# Refining a minibinder against an SRPBCC family protein

The target is an SRPBCC family protein from Actinomycetes.

Target sequence: MRKKLITEVSGVVAAPVDRVWRALLDDRPRYEMKTELGEHTVAYQGGWWYRGEWAVVADPEGTRVIHRVYDVAERLSWAVTLVNKFFHGFDEQTRRSFAEGLARIGERLGCAARLT

Starting binder sequence: MSLEELEEKKEDIEEIGEEFREKFRATEDPEEQKEILEEFLEAIEPLLGPEMAKILRMMVDDEALVFGYEAAFERATSAVLDVIEEEIEEAEN

The predicted pose of the binder on its target:
């Protein structure tokens, strides 16, 4: 499967890795998607183009949460203009949603969470 | 396509967009919003043609899974209008 990185965001939650990991999994996507679960990693795959990958790793201030969004669709070049316009502002949409997710995790765990 | 035909298409899509935006404002029920999104895509398909409509549906479906049906509607509308605006600019030059 080919994948093209659309956006990458990260943040730090002031809590141990295993607690942040469990909270991340409990803060599931809005709707169910095909899920590929690994060791402190998870990927959510849409039906057409979306692949969202999540990872948590240790950080001096707690746990770093890393989120990468990919376009996995194989499209002909004639679709490029529409696809480019469709993704206009997607970075900001993703960043805002990620920040809201970190805030929910921080609230659930009773700790600080911040974008990086 | 002539500049006049492109401008008419833009106006038609803008009118359809406003119509469906009102429908989205009238409900927060996800099942109703899903139906509204499908109706919107059906309404603009004749203006886009089959190839562009197919691509848009594919993009929109995954956007809705992640950010919801209303967000997918707004992103789809904006993208289509941006494509048409670019075509208008090309026709003017």
């Amino acid at each position: 499967m080919r994948k093209k990185l659309i956006t990458e965001v990260s943040g730090v939650v002031a809590a141990p890795v295993d607690r942040v990991w469990r909270a991340l999994l409990d803060d599931r996507p809005r709707y169910e998607m095909k899920t590929e679960l690994g060791e402190h990693t998870v990927a959510y795959q849409g039906g057409w183009w979306y692949r969202g990958e999540w990872a948590v790793v240790a950080d001096p201030e707690g746990t770093r949460v890393i989120h990468r969004v990919y376009d996995v669709a194989e499209r002909l070049s004639w679709a490029v203009t529409l696809v480019n316009k469709f993704f206009h502002g997607f970075d900001e949409q993703t960043r805002r949603s990620f920040a809201e997710g970190l805030a929910r995790i921080g609230e659930r765990l009773g700790c600080a969470a911040r974008l990086t | 396509m002539s500049l006049e035909e492109l401008e008419e298409k833009k106006e038609d899509i803008e009118e359809i967009g406003e119509e469906f935006r009102e429908k989205f404002r009238a409900t927060e029920d996800p099942e109703e919003q899903k139906e509204i999104l499908e109706e919107f895509l059906e309404a603009i398909e004749p203006l886009l043609g089959p190839e562009m409509a197919k691509i848009l549906r594919m993009m929109v479906d995954d956007e809705a899974l992640v950010f919801g049906y209303e967000a997918a509607f707004e992103r789809a509308t904006s993208a289509v209008l941006d494509v048409i605006e670019e075509e208008i600019e090309e026709a003017e030059n």

All structures and outcomes described here come from computation, and none has been checked in the laboratory.

## Binder helix 3 and its neighbors

The first variant, I55V/D61E, scores above the starting design. Both swaps lie in binder helix 3. The smaller V55 still rests against target A79 and L82 but no longer reaches W78, while E61 gives up the hydrogen bond that D61 makes to target W48. Binder L56 also loses touch with target F86. These losses do not explain the gain, but both swaps are kept and this design becomes the current lead.

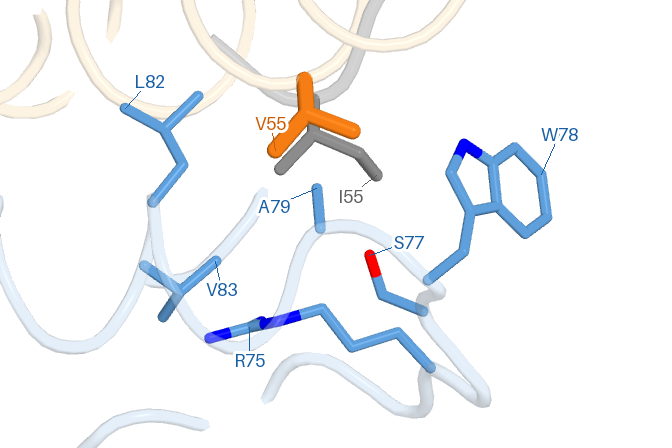
I55V near target W78, A79 and L82, with the old side chain in gray, the new one in orange and target residues in blue. Only one of the repeated predictions is pictured each time, with dashes for its possible hydrogen bonds; a bond that most other predictions lack is treated as absent in the text.

P30A/E63V/A76V is predicted to be strongly deleterious relative to the current lead. In helix 2, A30 moves closer to target Y31, and in helix 4, V76 only grazes target F86, as the alanine does. V63, in helix 3, stays against F86 but has no polar group to maintain the glutamate's hydrogen bond to target Q93. The backbone hydrogen bond between binder L65 and target Y31 disappears too. Losing these polar links may account for the drop, and the variant is set aside.

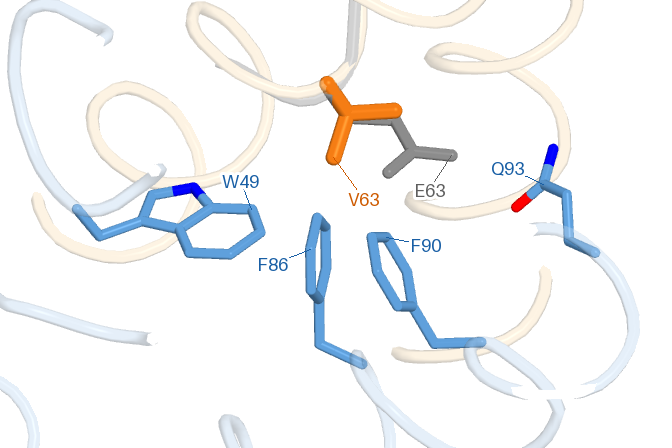
E63V with target W49, F86, F90 and Q93.

With E63K/V66L/F67L, the design comes out far behind in the prediction. It cannot be placed reliably on the target, so only the old contacts offer clues. Binder V66 normally sits against target M33 and Y50, and F67 lies along target F90, Q93, T94 and S97. Reshaping both side chains while reversing the charge at position 63 may disturb too much of the end of helix 3.

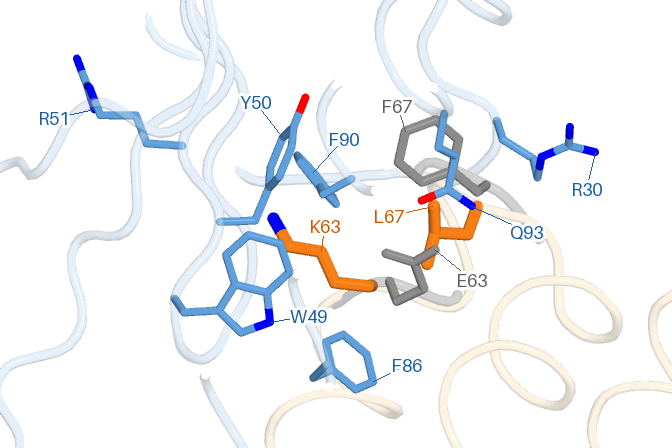
F67L and E63K, laid onto the earlier design's pose, with target Y50, F86, F90 and Q93.

## Binder positions 58 to 75 and the target's loops

For E63Y/L65E/R75L, the predicted effect is strongly negative. Y63 reaches target F86 and F90 but makes no hydrogen bond to Q93, and E65 stays by target M33 without the backbone bond to Y31. In helix 4, binder R75 normally donates hydrogen bonds to the backbone of target F86, H88 and G89, and to Q93. Leucine remains in contact with F86 and G89 but can supply none of those bonds, a plausible cost even though the other swaps cloud the picture.

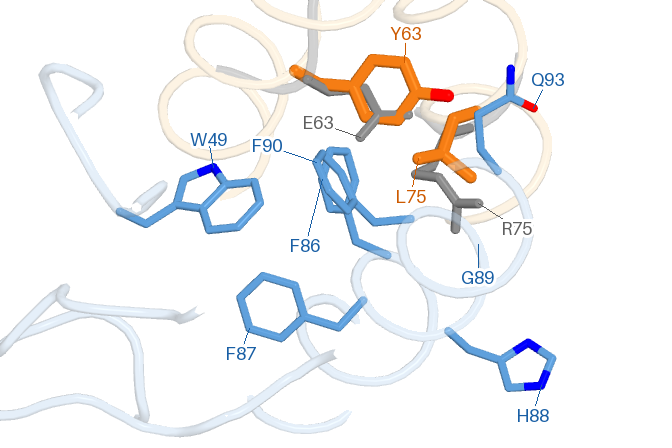
R75L and E63Y with target F86, H88, G89, F90 and Q93.

R75K on its own scores far below the current lead. The positive charge is preserved, yet no dependable binding pose emerges. Arginine's flat guanidinium group can bridge several acceptors and lie against aromatic rings, whereas lysine ends in a compact amine. Because nothing else changes, the result suggests that the site around target F86 to Q93 needs arginine's shape and hydrogen-bonding pattern as well as any benefit of its charge.

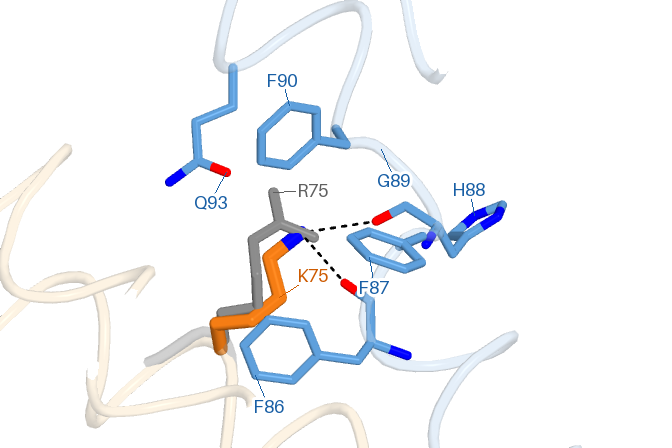
R75K with target F86, F87, H88, G89, F90 and Q93.

M59Y/D62K/E63Y is predicted to be severely damaging, and its position on the target is uncertain. In the current lead, binder M59 nestles among target W49, V83, F86 and F87, where a rigid tyrosine may not fit. Binder D62 hydrogen-bonds to the backbone of target G47, W48, W49 and Y50. A carboxylate is well suited to a run of backbone NH groups, and lysine cannot accept their hydrogen bonds. Either swap could be responsible, and the share of E63Y is unknown.

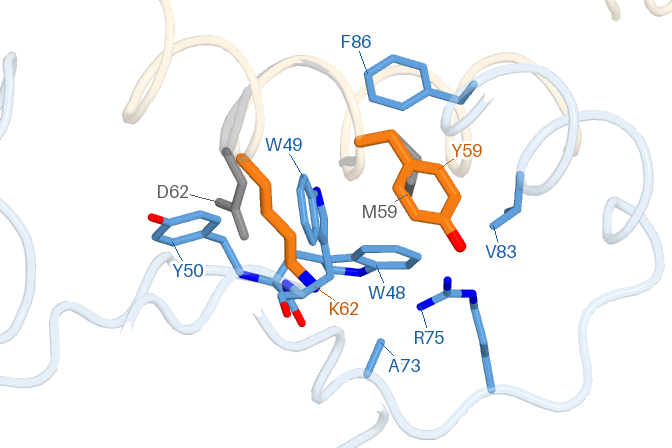
M59Y and D62K, laid onto the earlier design's pose, with target W48, W49, Y50, V83 and F86.

M52N/M58Y/R75M also falls far behind in the prediction. In helix 3, polar N52 only skims target L82, which the methionine touches firmly, while Y58 keeps the contact with target W48. M75 lies against target F86, G89, F90 and Q93 without forming the arginine's hydrogen bonds, and binder E63 loses its own bond to Q93. Binder E63 and V66 both gain contact with F90, but that apparently does not make up for the losses.

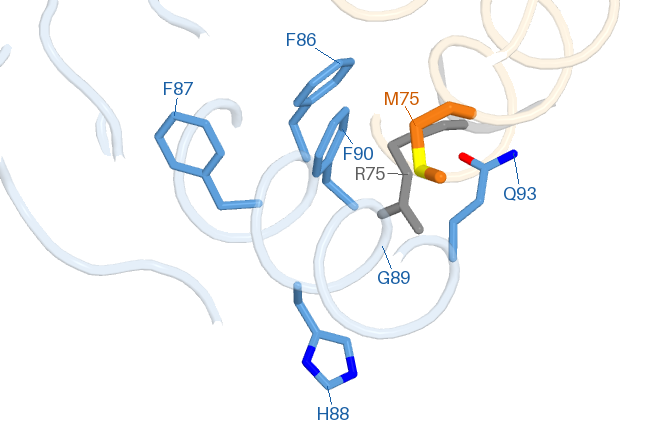
R75M with target F86, H88, G89, F90 and Q93.

The variant M58L/L65Q/R75M scores well below the current lead. L58 stays against target W48. Q65 finds a hydrogen bond to the backbone of target G47 but abandons the leucine's contacts with Y31 and M33. M75 again occupies the arginine's place without its hydrogen bonds. Together with the lysine and leucine results, this points to a specific need for arginine at binder position 75.

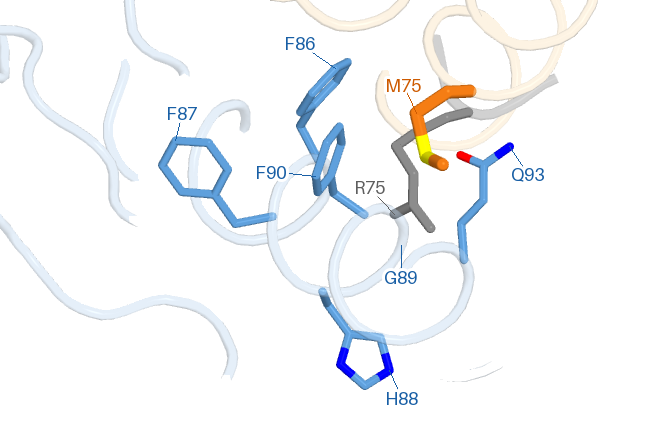
R75M in this variant, with target F86, G89, F90 and Q93.

Trimming two helix 3 side chains with D62A/L65A has a large negative predicted effect. No trustworthy complex is obtained. Alanine removes both the carboxylate that holds the backbone of target G47 to Y50 and most of the hydrocarbon that meets target M33. Since alanine is unlikely to clash, lost interactions are the probable cause, although the two swaps cannot be weighed separately.

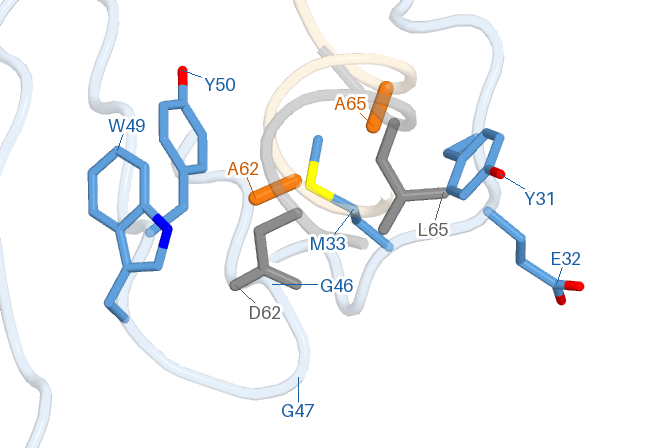
D62A and L65A with target Y31, M33, G47, W49 and Y50.

M59K/Y69S/V80M is predicted to be highly deleterious, again with no reliable placement on the target. K59 would put a charge among target W49, V83, F86 and F87, where shedding its water is likely to be costly. In helix 4, S69 lacks the ring that leans on target Y31, and M80 enlarges a residue that only brushes target L82. The buried charge is a reasonable suspect, but it is not tested alone.

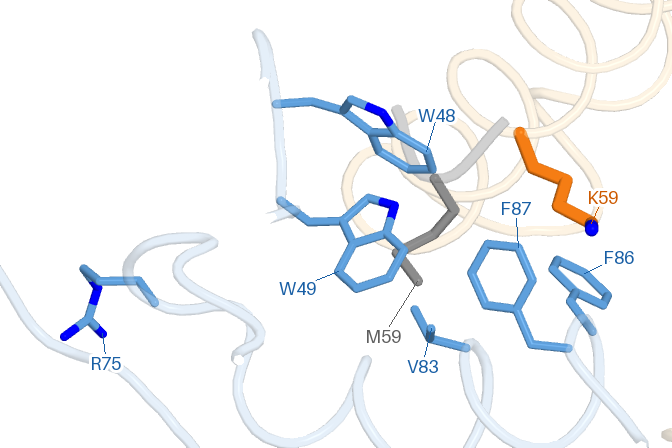
M59K with target W48, W49, V83, F86 and F87.

## The flanks of the interface

The single swap A71K scores below the current lead. This helix 4 alanine hardly reaches target Q93, and the lysine makes full contact with it. At the same time, binder E63 loses its hydrogen bond to Q93, and binder F67 pulls away from target T94. The long side chain may disturb the arrangement around Q93, so an added contact need not bring a net gain.

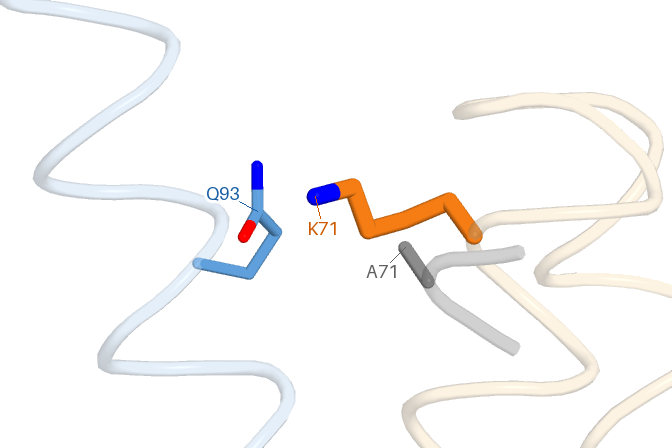
A71K beside target Q93.

E51Q/M52L/L65V comes out far behind in the prediction. Q51 and L52 retain their predecessors' contacts with target W78 and L82, respectively. V65 touches target Y31 and M33, but the backbone hydrogen bond to Y31 is gone, and neighboring binder D62 and V66 lose contact with target G47 and M33, respectively. Valine branches close to the backbone and may shift this part of helix 3. The visible losses cluster around position 65, though they do not prove it responsible.

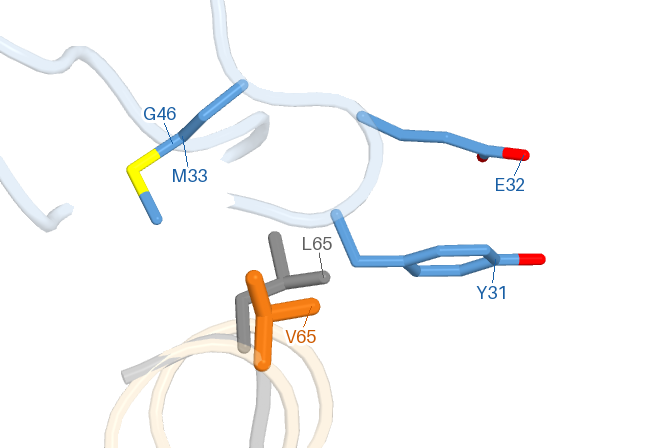
L65V with target Y31, E32, M33 and G46.

Shrinking the interface residues with L65A/A79G/V83T is predicted to be very damaging. A65 still meets target M33 but loses the backbone bond to Y31. In helix 4, G79 barely reaches target K85 and F86, against which the alanine fits, and T83 keeps target T81 while losing L82 and K85. Glycine also tends to destabilize helices. Thinner packing on both sides of the interface is a likely explanation.

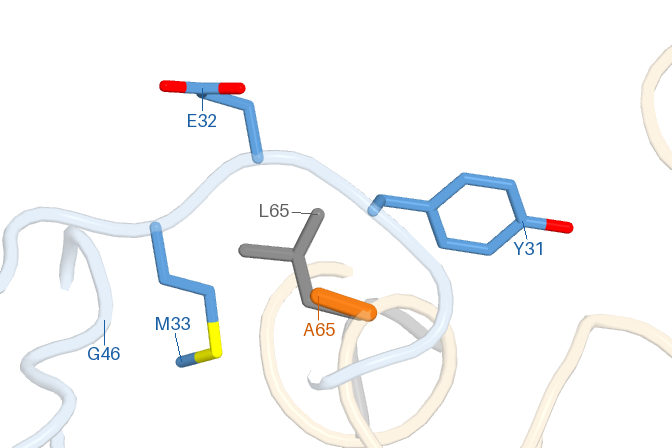
L65A with target Y31, E32, M33 and G46.

## Facing the target's aromatic residues

For M58L/E63T/V66Y, the predicted effect is sharply negative, and the binder has no well-defined pose. Position 58 normally contacts target W48. Threonine at 63 may be too short to reach target Q93, and tyrosine at 66 demands much more room beside target M33 and Y50 than valine does. Without a reliable structure, these explanations remain tentative.

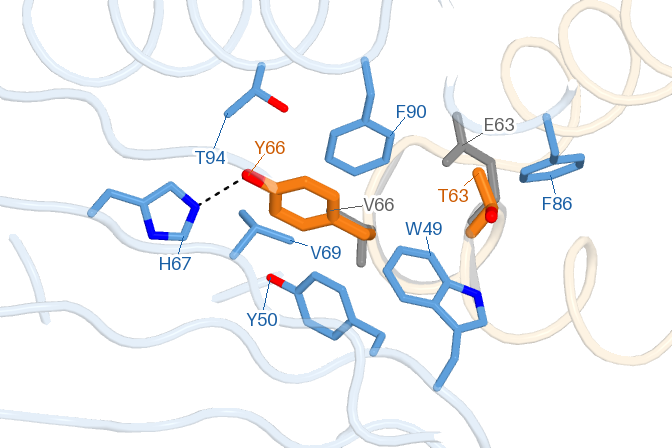
V66Y and E63T with target W49, Y50, F86 and F90.

E35K/M59L/E63Y comes out ahead in the prediction. Position 35, in helix 2, has no consistent target contact before or after the swap. L59 keeps the backbone hydrogen bond to target W49 and the contacts with V83, F86 and F87, while its side chain trades W49 for L82. Y63 lays its ring against target F86 and F90 and also hydrogen-bonds to Q93, a combination that appears to suit this partly aromatic, partly polar surface.

The earlier variants containing E63Y also replace binder R75 or D62, which may have masked any benefit. Here both are intact. No swap can take sole credit, and all three pass into the current lead.

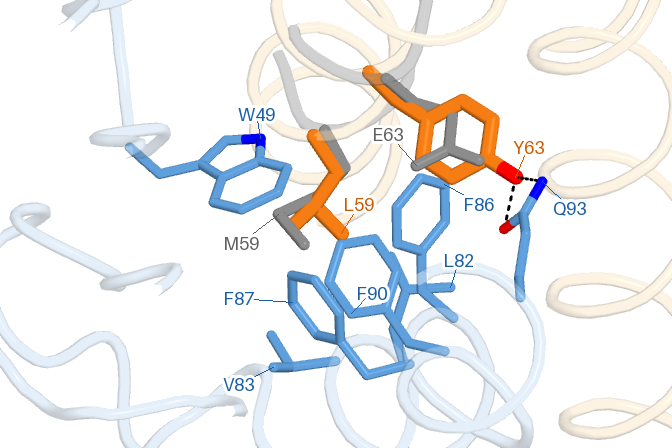
M59L and E63Y with target W49, V83, F86, F87, F90 and Q93.

P30E/E51R/M58Q is predicted to be beneficial relative to that design. The proline at binder position 30 simply rests against target Y31. Glutamate keeps that contact, adds a hydrogen bond to Y31 and forms a salt bridge with target R30. Binder R51 and Q58 remain against target W78 and W48, respectively, so these tryptophans seem to accept long polar neighbors. The new bonds from E30 are the most visible explanation, though the swap is not isolated. All three are carried forward.

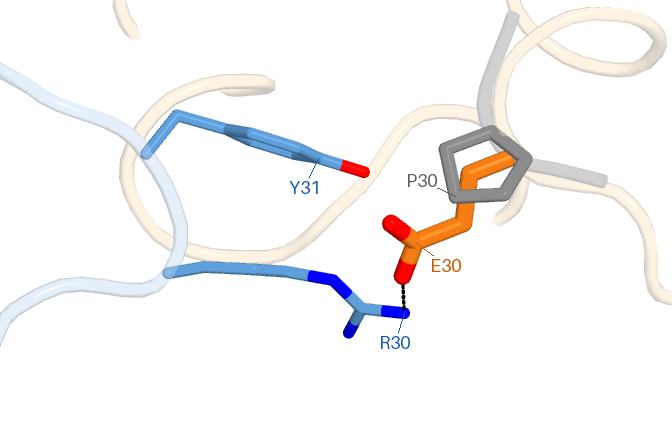
P30E with target R30 and Y31.

The variant R51M/Q58N/F67W scores below the current lead. M51 and N58 still touch target W78 and W48. W67 keeps target F90 and Q93, reaches Y50 and adds a hydrogen bond to S97. However, binder L59 loses target L82, and binder R75 loses target F90. The larger ring may nudge its neighbors, but the contacts give no clear explanation, and the swaps are dropped.

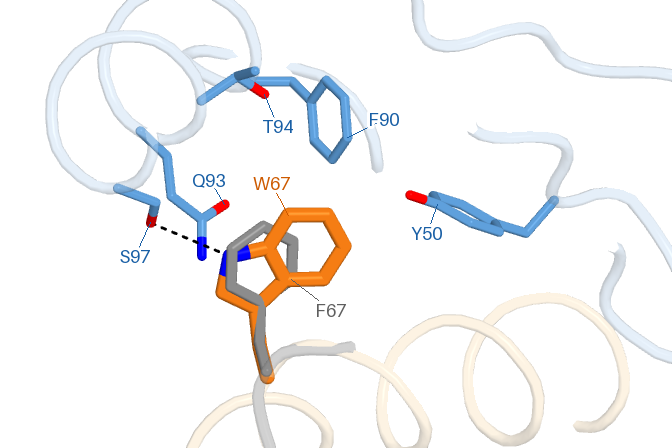
F67W with target Y50, F90, Q93, T94 and S97.

M52L alone is predicted to be advantageous and joins the current lead. Methionine touches target L82, whereas leucine touches both L82 and W78. Binder L59 also regains side-chain contact with target W49 in exchange for L82. The branched, less flexible leucine probably fits this hydrophobic patch better. Its earlier appearance in E51Q/M52L/L65V shows how a useful swap can be hidden by its companions.

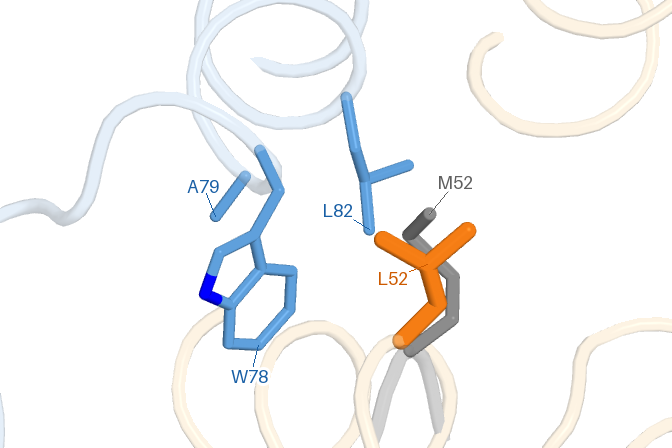
M52L with target W78, A79 and L82.

## What this target wants from a binder

The best design overall carries P30E/E35K/E51R/M52L/I55V/M58Q/M59L/D61E/E63Y. It scores far above the starting design, and its interface is predicted with confidence.

Final binder sequence: MSLEELEEKKEDIEEIGEEFREKFRATEDEEEQKKILEEFLEAIEPLLGPRLAKVLRQLVEDYALVFGYEAAFERATSAVLDVIEEEIEEAEN

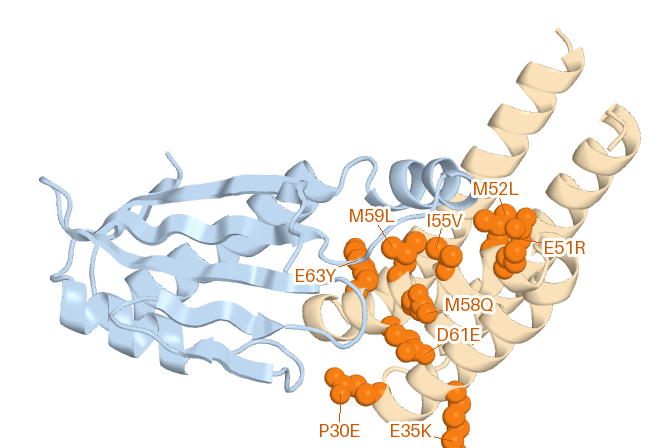
The whole final complex, with the target in pale blue, the binder in pale orange and the side chains that differ from the start as orange spheres.

The predictions favor a binder with two polar anchors. Arginine at position 75 bonds to the target backbone around F86 and H88 and to Q93, and even lysine fails to replace it. Aspartate at 62 holds the backbone of target G47 to Y50, although it is only ever replaced alongside other swaps.

Between and around these anchors, the predictions favor aliphatic side chains at binder positions 52, 55, 56 and 59, facing the target's hydrophobic surface from W78 to F87. Binder Y63 and F67 cover target F90 and Q93, with the tyrosine supplying a hydrogen bond. Binder L65 and V66 suit target Y31, M33 and Y50, while binder A79 and V83 fit against the target helix around K85. At the edges, the favored design has binder E30 and E86 paired with target R30 and K85, and long polar residues at 51 and 58.

The predictions argue against replacing either anchor or putting lysine at binder position 71. With less certainty, because the swaps come in groups, they also disfavor a charge or a tyrosine at 59, any of the tested replacements for L65, larger residues at 66, leucine or tryptophan at 67, and glycine at 79 with threonine at 83.